Client: A glutamate held between two binder arginines marks the site on my target, a winged helix DNA-binding protein from Halobacteria.

The target sequence is: MGKIEEDASFVVRSRHRVRVLNVLSERNAIPAGIKNETGQEYSRITEALSSLEERGLVRLLVDEDTKRGRLYGVTDRGEDVYEYLRENGMM

My starting 69-residue minibinder is: PPPPPAPPLSARAEADNIEWQTQRYLRMARRARERGNRAAMVRVLRLLRRLEARYPGSRERIREILLAR

Modelled complex:
């Protein structure tokens, strides 16, 4: 199985990862913004962000001050995975 | 009463975010053109329109970034 197929499988095994990647593929967002859009529990959002970041599909863009929020965005690899998922009807 | 909103980004971080999103959409548009992917290009144009609607005060700057070479 190729790397993109492995990453795609990783994403779709969790509905929380799918929803977070969907939001971030549309725009950069802080976790509170993701919560407002998806209705997911904050702990599930932070777990999904951590796992996607560890895999290199999203990354922290702003790390100025935790009181102002942490802005996340999709990496180029994450965009490739997102396009693969959309093109193959997996998303 | 409704829960308080999450703290906003600083004005500078918000301006940087707008620039980063515009640059990302530009990369997506270039990739869609390179691949001949019409659906991806339509999606990028919609995302740019949404960005301008979300930040109406930054419309001129967004367009400057899009036209820069």
């Amino acid at each position: 199985m190729g790397k993109i197929e492995e990453d795609a499988s990783f994403v779709v095994r969790s509905r929380h990862r799918v929803r977070v990647l969907n939001v971030l593929s549309e725009r950069n967002a802080i976790p509170a913004g993701i919560k407002n859009e998806t209705g997911q529990e904050y702990s599930r959002i932070t777990e999904a962000l951590s796992s996607l970041e560890e895999r290199g599909l999203v990354r922290l863009l702003v790390d100025e001050d935790t009181k102002r929020g942490r802005l996340y965005g999709v990496t180029d690899r994450g965009e490739d995975v997102y396009e693969y998922l959309r093109e193959n009807g997996m998303m | 009463p409704p829960p308080p909103p999450a703290p906003p980004l600083s004005a500078r971080a918000e301006a940087d975010n707008i620039e980063w999103q515009t640059q990302r959409y530009l990369r997506m548009a270039r990739r869609a053109r390179e691949r001949g992917n019409r659906a991806a290009m339509v999606r990028v144009l919609r995302l740019l329109r949404r960005l301008e609607a979300r930040y109406p005060g930054s419309r001129e700057r967004i367009r400057e970034i899009l036209l820069a070479r």

Consultant: That is target Glu79, paired with binder Arg24 in helix 1 and Arg43 in helix 2. All structures and outcomes here are computed, not measured. Each variant is compared with the parent sequence, the best binder so far.

Client: What about S10W+M28E+R43Y? Binder Ser10, in the leading loop, grazes target Glu64 and Arg68, and Met28 rests against target Glu79. Arg43 also meets the target's Tyr82 and Ser25 backbone.

Consultant: The predicted effect is negative, and no reliable pose emerges. Removing a positive charge and adding a negative one near target Glu79 may be responsible, but no change is isolated.

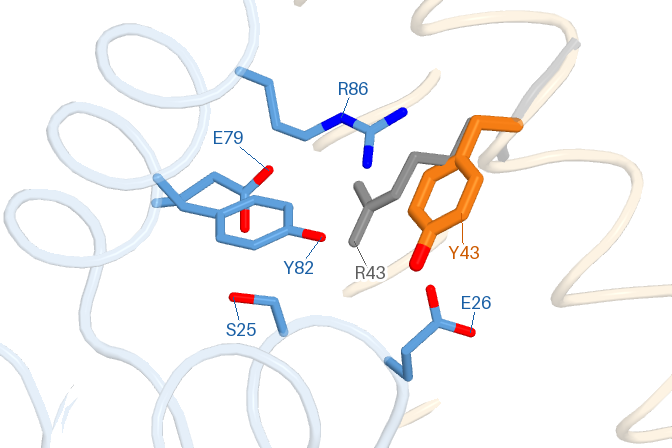
R43Y laid onto the parent's pose near target Ser25, Glu79 and Tyr82, with the old side chain gray, the new orange and the target blue. Here and below, any dashes link polar atoms that lie close in one sampled model; a bond that most other predictions lack is treated as absent in the text.

Client: And N17S+W20Y, in helix 1? Asn17 hydrogen-bonds to target Asn28 and touches Leu71, while Trp20 lies against target Leu61 and Val62.

Consultant: This is expected to be a much stronger binder and becomes the parent sequence. Ser17 bonds to target Asn28 through both backbone and side chain. Tyr20 covers the target's strand residues Arg59, Leu61 and Gly73 and bonds to the Val74 backbone. The smaller side chains may seat the helix better, though either could account for the gain.

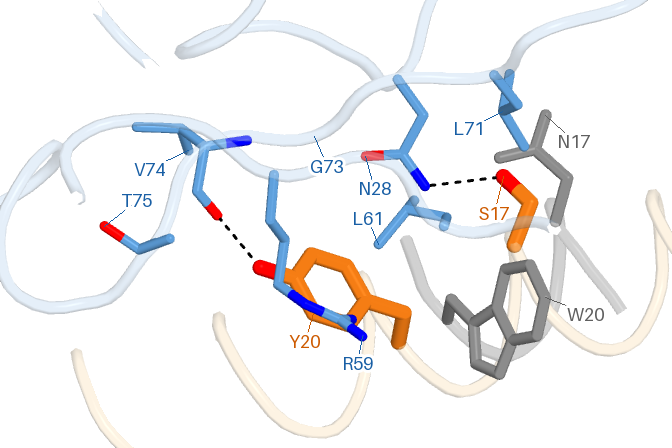
N17S+W20Y with target Asn28, Arg59, Leu61, Gly73 and Val74.

Client: How does P4T+P7V+R43V fare? In the loop, Pro4 has no lasting partner and Pro7 touches target Ile30. Arg43 now bridges target Glu26 and Glu79.

Consultant: It underperforms badly in silico and cannot be placed with confidence. Valine is too short to reach those acids and has no charge, a plausible cause, although losing two prolines may contribute.

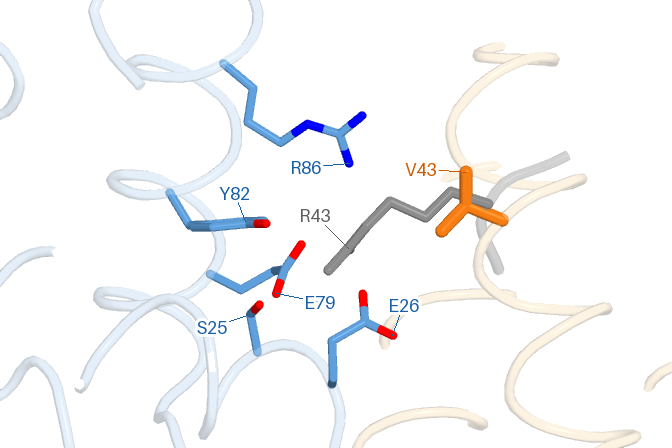
R43V laid onto the parent's pose, with target Glu26, Glu79 and Tyr82.

Client: What of D16I+R50K? Asp16 in helix 1 makes no consistent contact, and Lys replaces an Arg50 in helix 2 that pairs with target Glu26.

Consultant: The calculation favors it, so both changes carry forward. Lys50 keeps the salt bridge, and Ile16 meets target Val62, as does binder Ala13. Binder Ser10 gains a hydrogen bond to target Glu64. Covering the nonpolar valine seems the likeliest benefit.

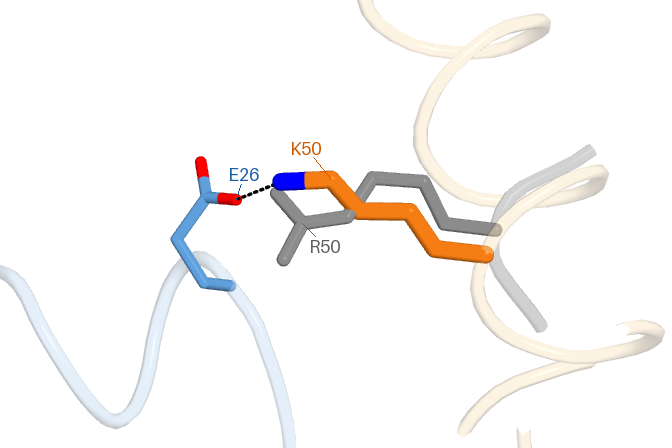
R50K beside target Glu26.

Client: And A13S+R24L+K50Y? Ala13 touches target Val62, Lys50 pairs with target Glu26, and Arg24 contacts target Ser25, Val74 and Glu79.

Consultant: The predicted effect is strongly negative, with no dependable pose. Removing positive partners from both glutamates probably hurts, but the changes cannot be separated.

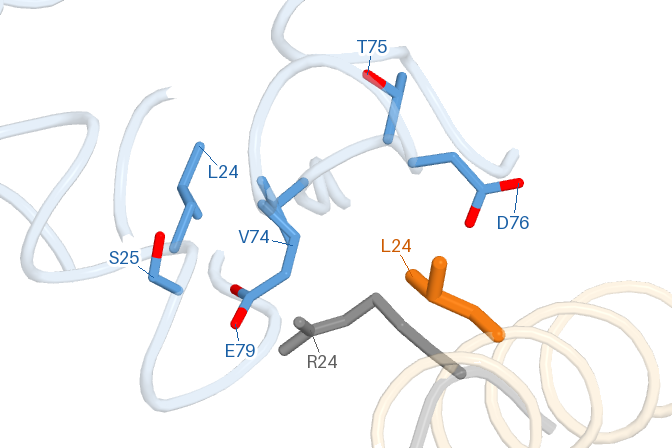
R24L with target Ser25, Val74, Asp76 and Glu79.

Client: What happens with P5E+L26A? Loop residue Pro5 brushes target Asn36, and Leu26 in helix 1 has no regular partner.

Consultant: The prediction is essentially unchanged, so the parent sequence stays. Glu5 makes a backbone hydrogen bond to target Asn36 without evident benefit, and Ala26 remains off the interface.

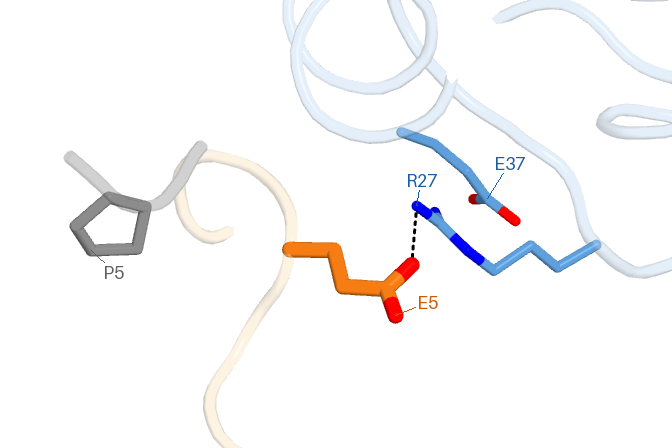
P5E, with the old binder laid onto the new pose, near target Arg27 and Glu37.

Client: And P4Q+P8N? In this parent, the Pro4 backbone bonds to target Asn36, while Pro8 has no stable contact.

Consultant: The calculation is indifferent. Neither new residue engages the target, suggesting that this loop bond is dispensable.

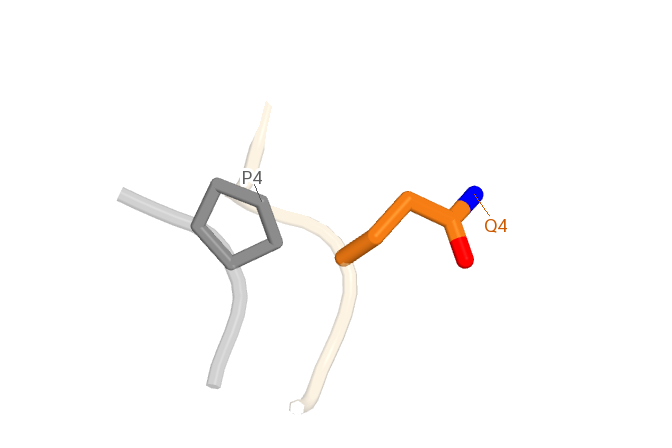
P4Q, with no target residue near enough to draw.

Client: Consider Y20W+Y25F+E34R, all in helix 1. Tyr20 sits on the target's strands, Tyr25 bonds to the target's Glu26 backbone, and binder Glu34 has no partner there.

Consultant: It performs about equally in silico and is not kept. Trp20 retains target Arg59, Leu61 and the Val74 bond, while Phe25 loses its hydrogen bond. Tryptophan's fit here hints that Ser17 mattered in the earlier gain.

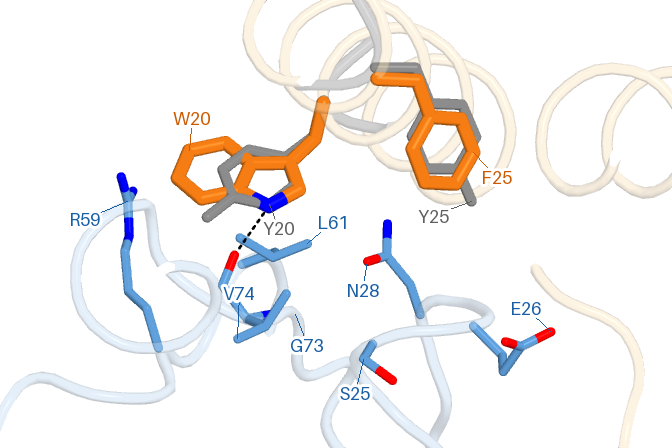
Y20W+Y25F with target Glu26, Arg59, Leu61 and Val74.

Client: What about P7R+Y20F? Pro7 leans on target Ile30, and Tyr20 has that bond to target Val74.

Consultant: The predicted effect is neutral. Arg7 leaves the interface, and Phe20 lies against target Leu61, Gly73 and Val74 without the bond. The ring appears to matter more than the hydroxyl.

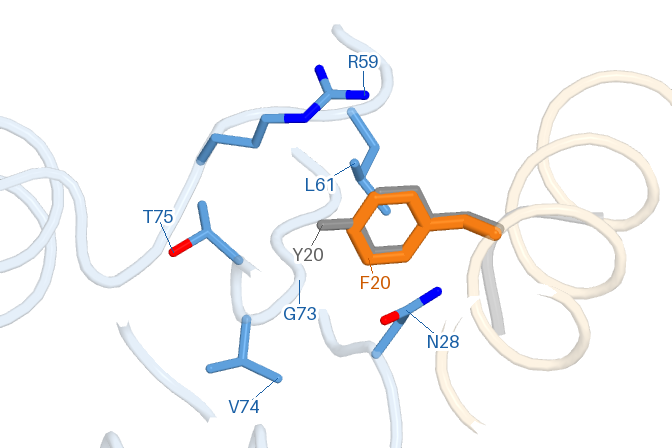
Y20F with target Arg59, Leu61, Gly73 and Val74.

Client: And A6L+Y20R? Loop residue Ala6 touches target Ala32, and Tyr20 covers the same strand patch.

Consultant: That is expected to be a far weaker binder. Leu6 touches target Ala32 and Gly33. Arg20 still reaches target Leu61 but brings its charge close to target Arg59. Repulsion and the missing ring are the likely causes.

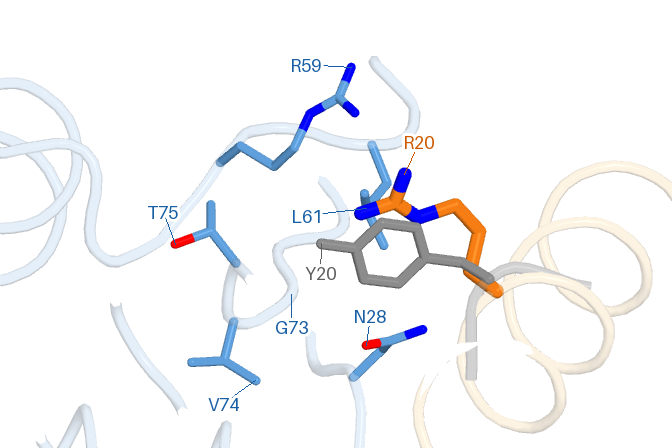
Y20R with target Arg59, Leu61, Gly73 and Val74.

Client: How about Y20W+R43D? Tyr20 contacts the strands, and Arg43 links target Ser25, Glu26, Glu79 and Tyr82.

Consultant: It is heavily disfavored by the calculation. Trp20 keeps the bond to target Val74, but Asp43 finds no partner, and the contacts with target Val62 disappear. Since tryptophan is tolerated in another variant, suspicion falls on placing an acid among acids.

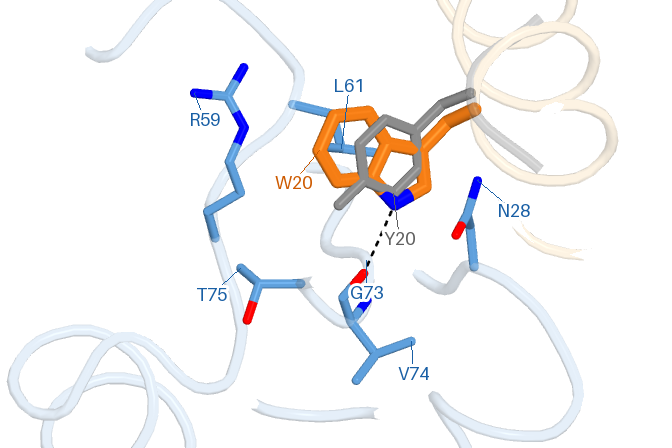
Y20W with target Arg59, Leu61 and Val74.

Client: And P7R+S17D? Pro7 contacts target Ile30, and Ser17 bonds to target Asn28.

Consultant: There is no appreciable predicted difference. Asp17 preserves those bonds and touches target Leu71, while Arg7 approaches the like-charged target Arg68. Binder contacts with target Asn36 and Glu64 go, so gains and losses may cancel.

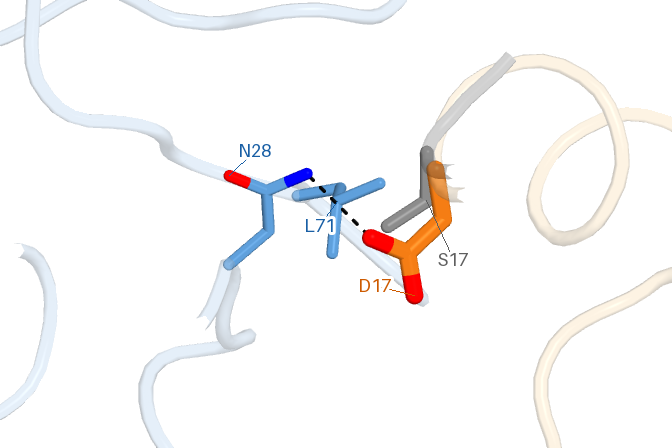
S17D with target Asn28 and Leu71.

Client: What does P4L+R31Y+R43Y do? Pro4 bonds to target Asn36, Arg31 in helix 1 skims target Glu79 and Asp80, and Arg43 spans the two glutamates.

Consultant: It underperforms by a wide margin in silico. Leu4 and Tyr31 hold no contacts. Tyr43 hydrogen-bonds to target Glu79 and touches Glu83, but a neutral ring probably cannot replace the salt bridges.

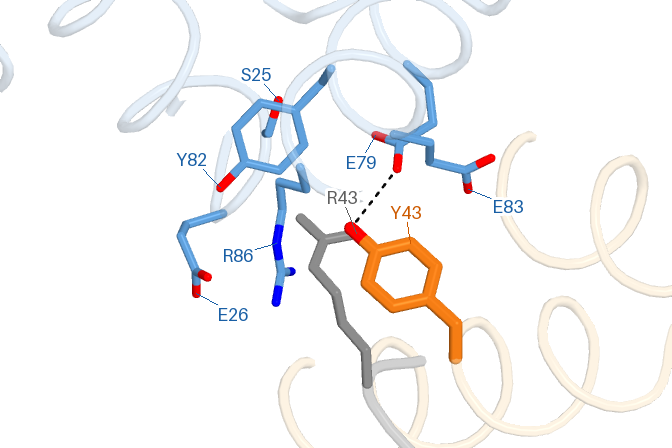
R43Y with target Glu26, Glu79, Tyr82 and Glu83.

Client: And Q21R+R43K? Gln21 in helix 1 lies against target Arg27 and bonds to the Asn28 backbone. Arg43 has the same partners as before.

Consultant: The calculation puts it level with the parent sequence, which stays. Arg21 bonds to target Leu24, Ser25 and Asn28, and Lys43 pairs with target Glu79 and Glu83. Positive charge seems to be the main need at binder position 43, though Arg21 could be compensating.

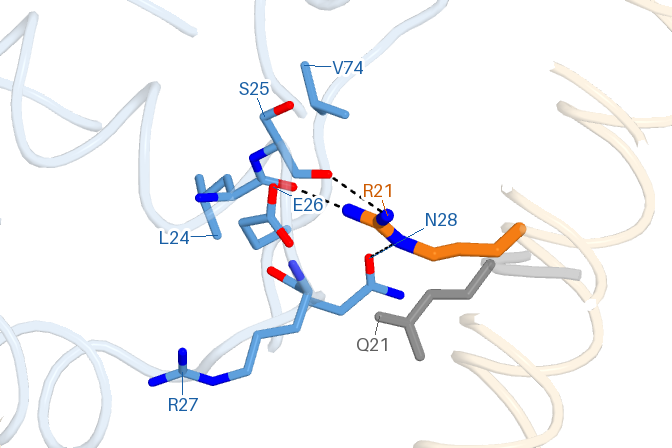
Q21R with target Leu24, Ser25, Arg27 and Asn28.

Client: What about P5E+Q21A+V42A? Pro5 grazes target Asn36, Gln21 contacts target Arg27 and Asn28, and Val42 in helix 2 is off the interface.

Consultant: The predicted effect is positive, making this the parent sequence. Glu5 and Ala42 have no steady partners, Ala21 only brushes target Asn28, and binder Tyr25 loses its hydrogen bond. The contacts do not explain the gain.

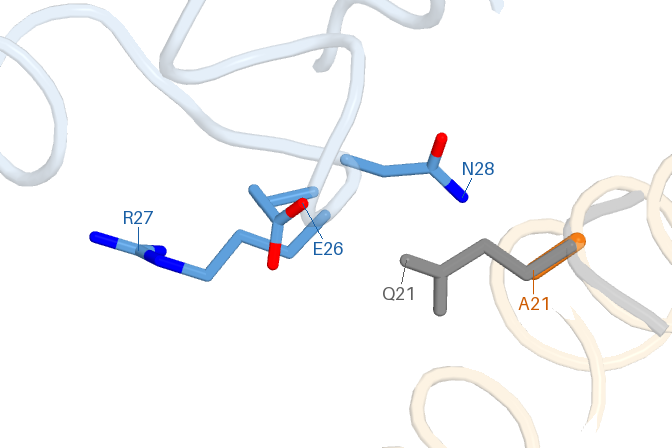
Q21A with target Glu26, Arg27 and Asn28.

Client: And R43H+L47K? Arg43 still bridges target Glu26 and Glu79, and Leu47, a turn along helix 2, rests on target Glu26.

Consultant: It is disfavored by the calculation. His43 turns to target Glu83, while Lys47 takes over the bonds to target Ser25 and Glu79. The rescue looks incomplete, perhaps because target Glu26 loses its salt bridges to binder Arg43 and Arg46.

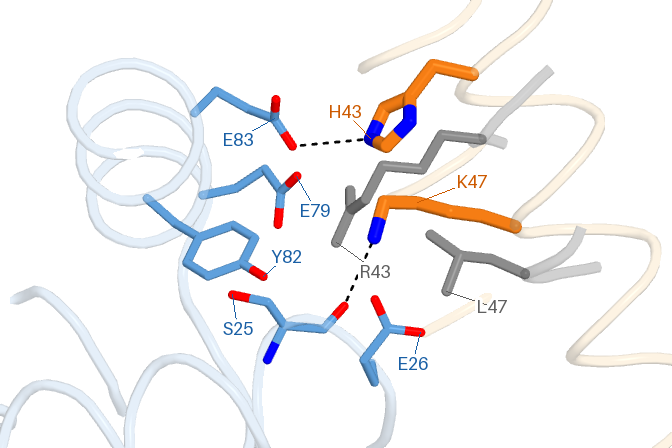
R43H+L47K with target Ser25, Glu26, Glu79 and Glu83.

Client: Which design comes out best overall?

Consultant: The one carrying P5E+D16I+N17S+W20Y+Q21A+V42A+R50K. It is expected to be a much stronger binder than the start, and its interface is confidently modelled.

Its sequence is: PPPPEAPPLSARAEAISIEYATQRYLRMARRARERGNRAAMARVLRLLRKLEARYPGSRERIREILLAR

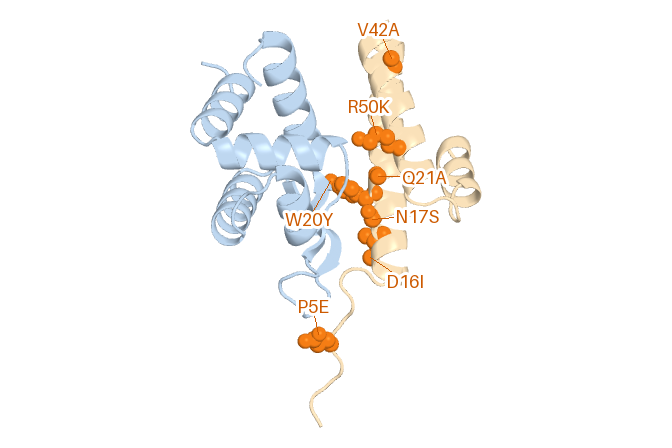
The whole final complex, with the target pale blue, the binder pale orange and side chains that differ from the start as orange spheres.

Client: So what does this target want from a binder?

Consultant: The predictions favor positive side chains facing its acids. Binder Arg43 bridges target Glu26 and Glu79, supported by binder Arg24, Arg46 and Lys50, while binder Arg27 and Arg31 meet target Asp76 and Asp80. Lysine is the only replacement tried at binder position 43 that appears tolerated.

They also favor an aromatic ring at binder position 20 over target Leu61, a small hydrogen-bonding residue at 17 for target Asn28, and nonpolar residues at 13 and 16 against target Val62. Alanine suffices at binder position 21, and the loop prolines appear replaceable. Judging from combined changes, avoid neutral or acidic residues at binder position 43, stripping the charges from 24 and 50 together, and arginine at 20 beside target Arg59.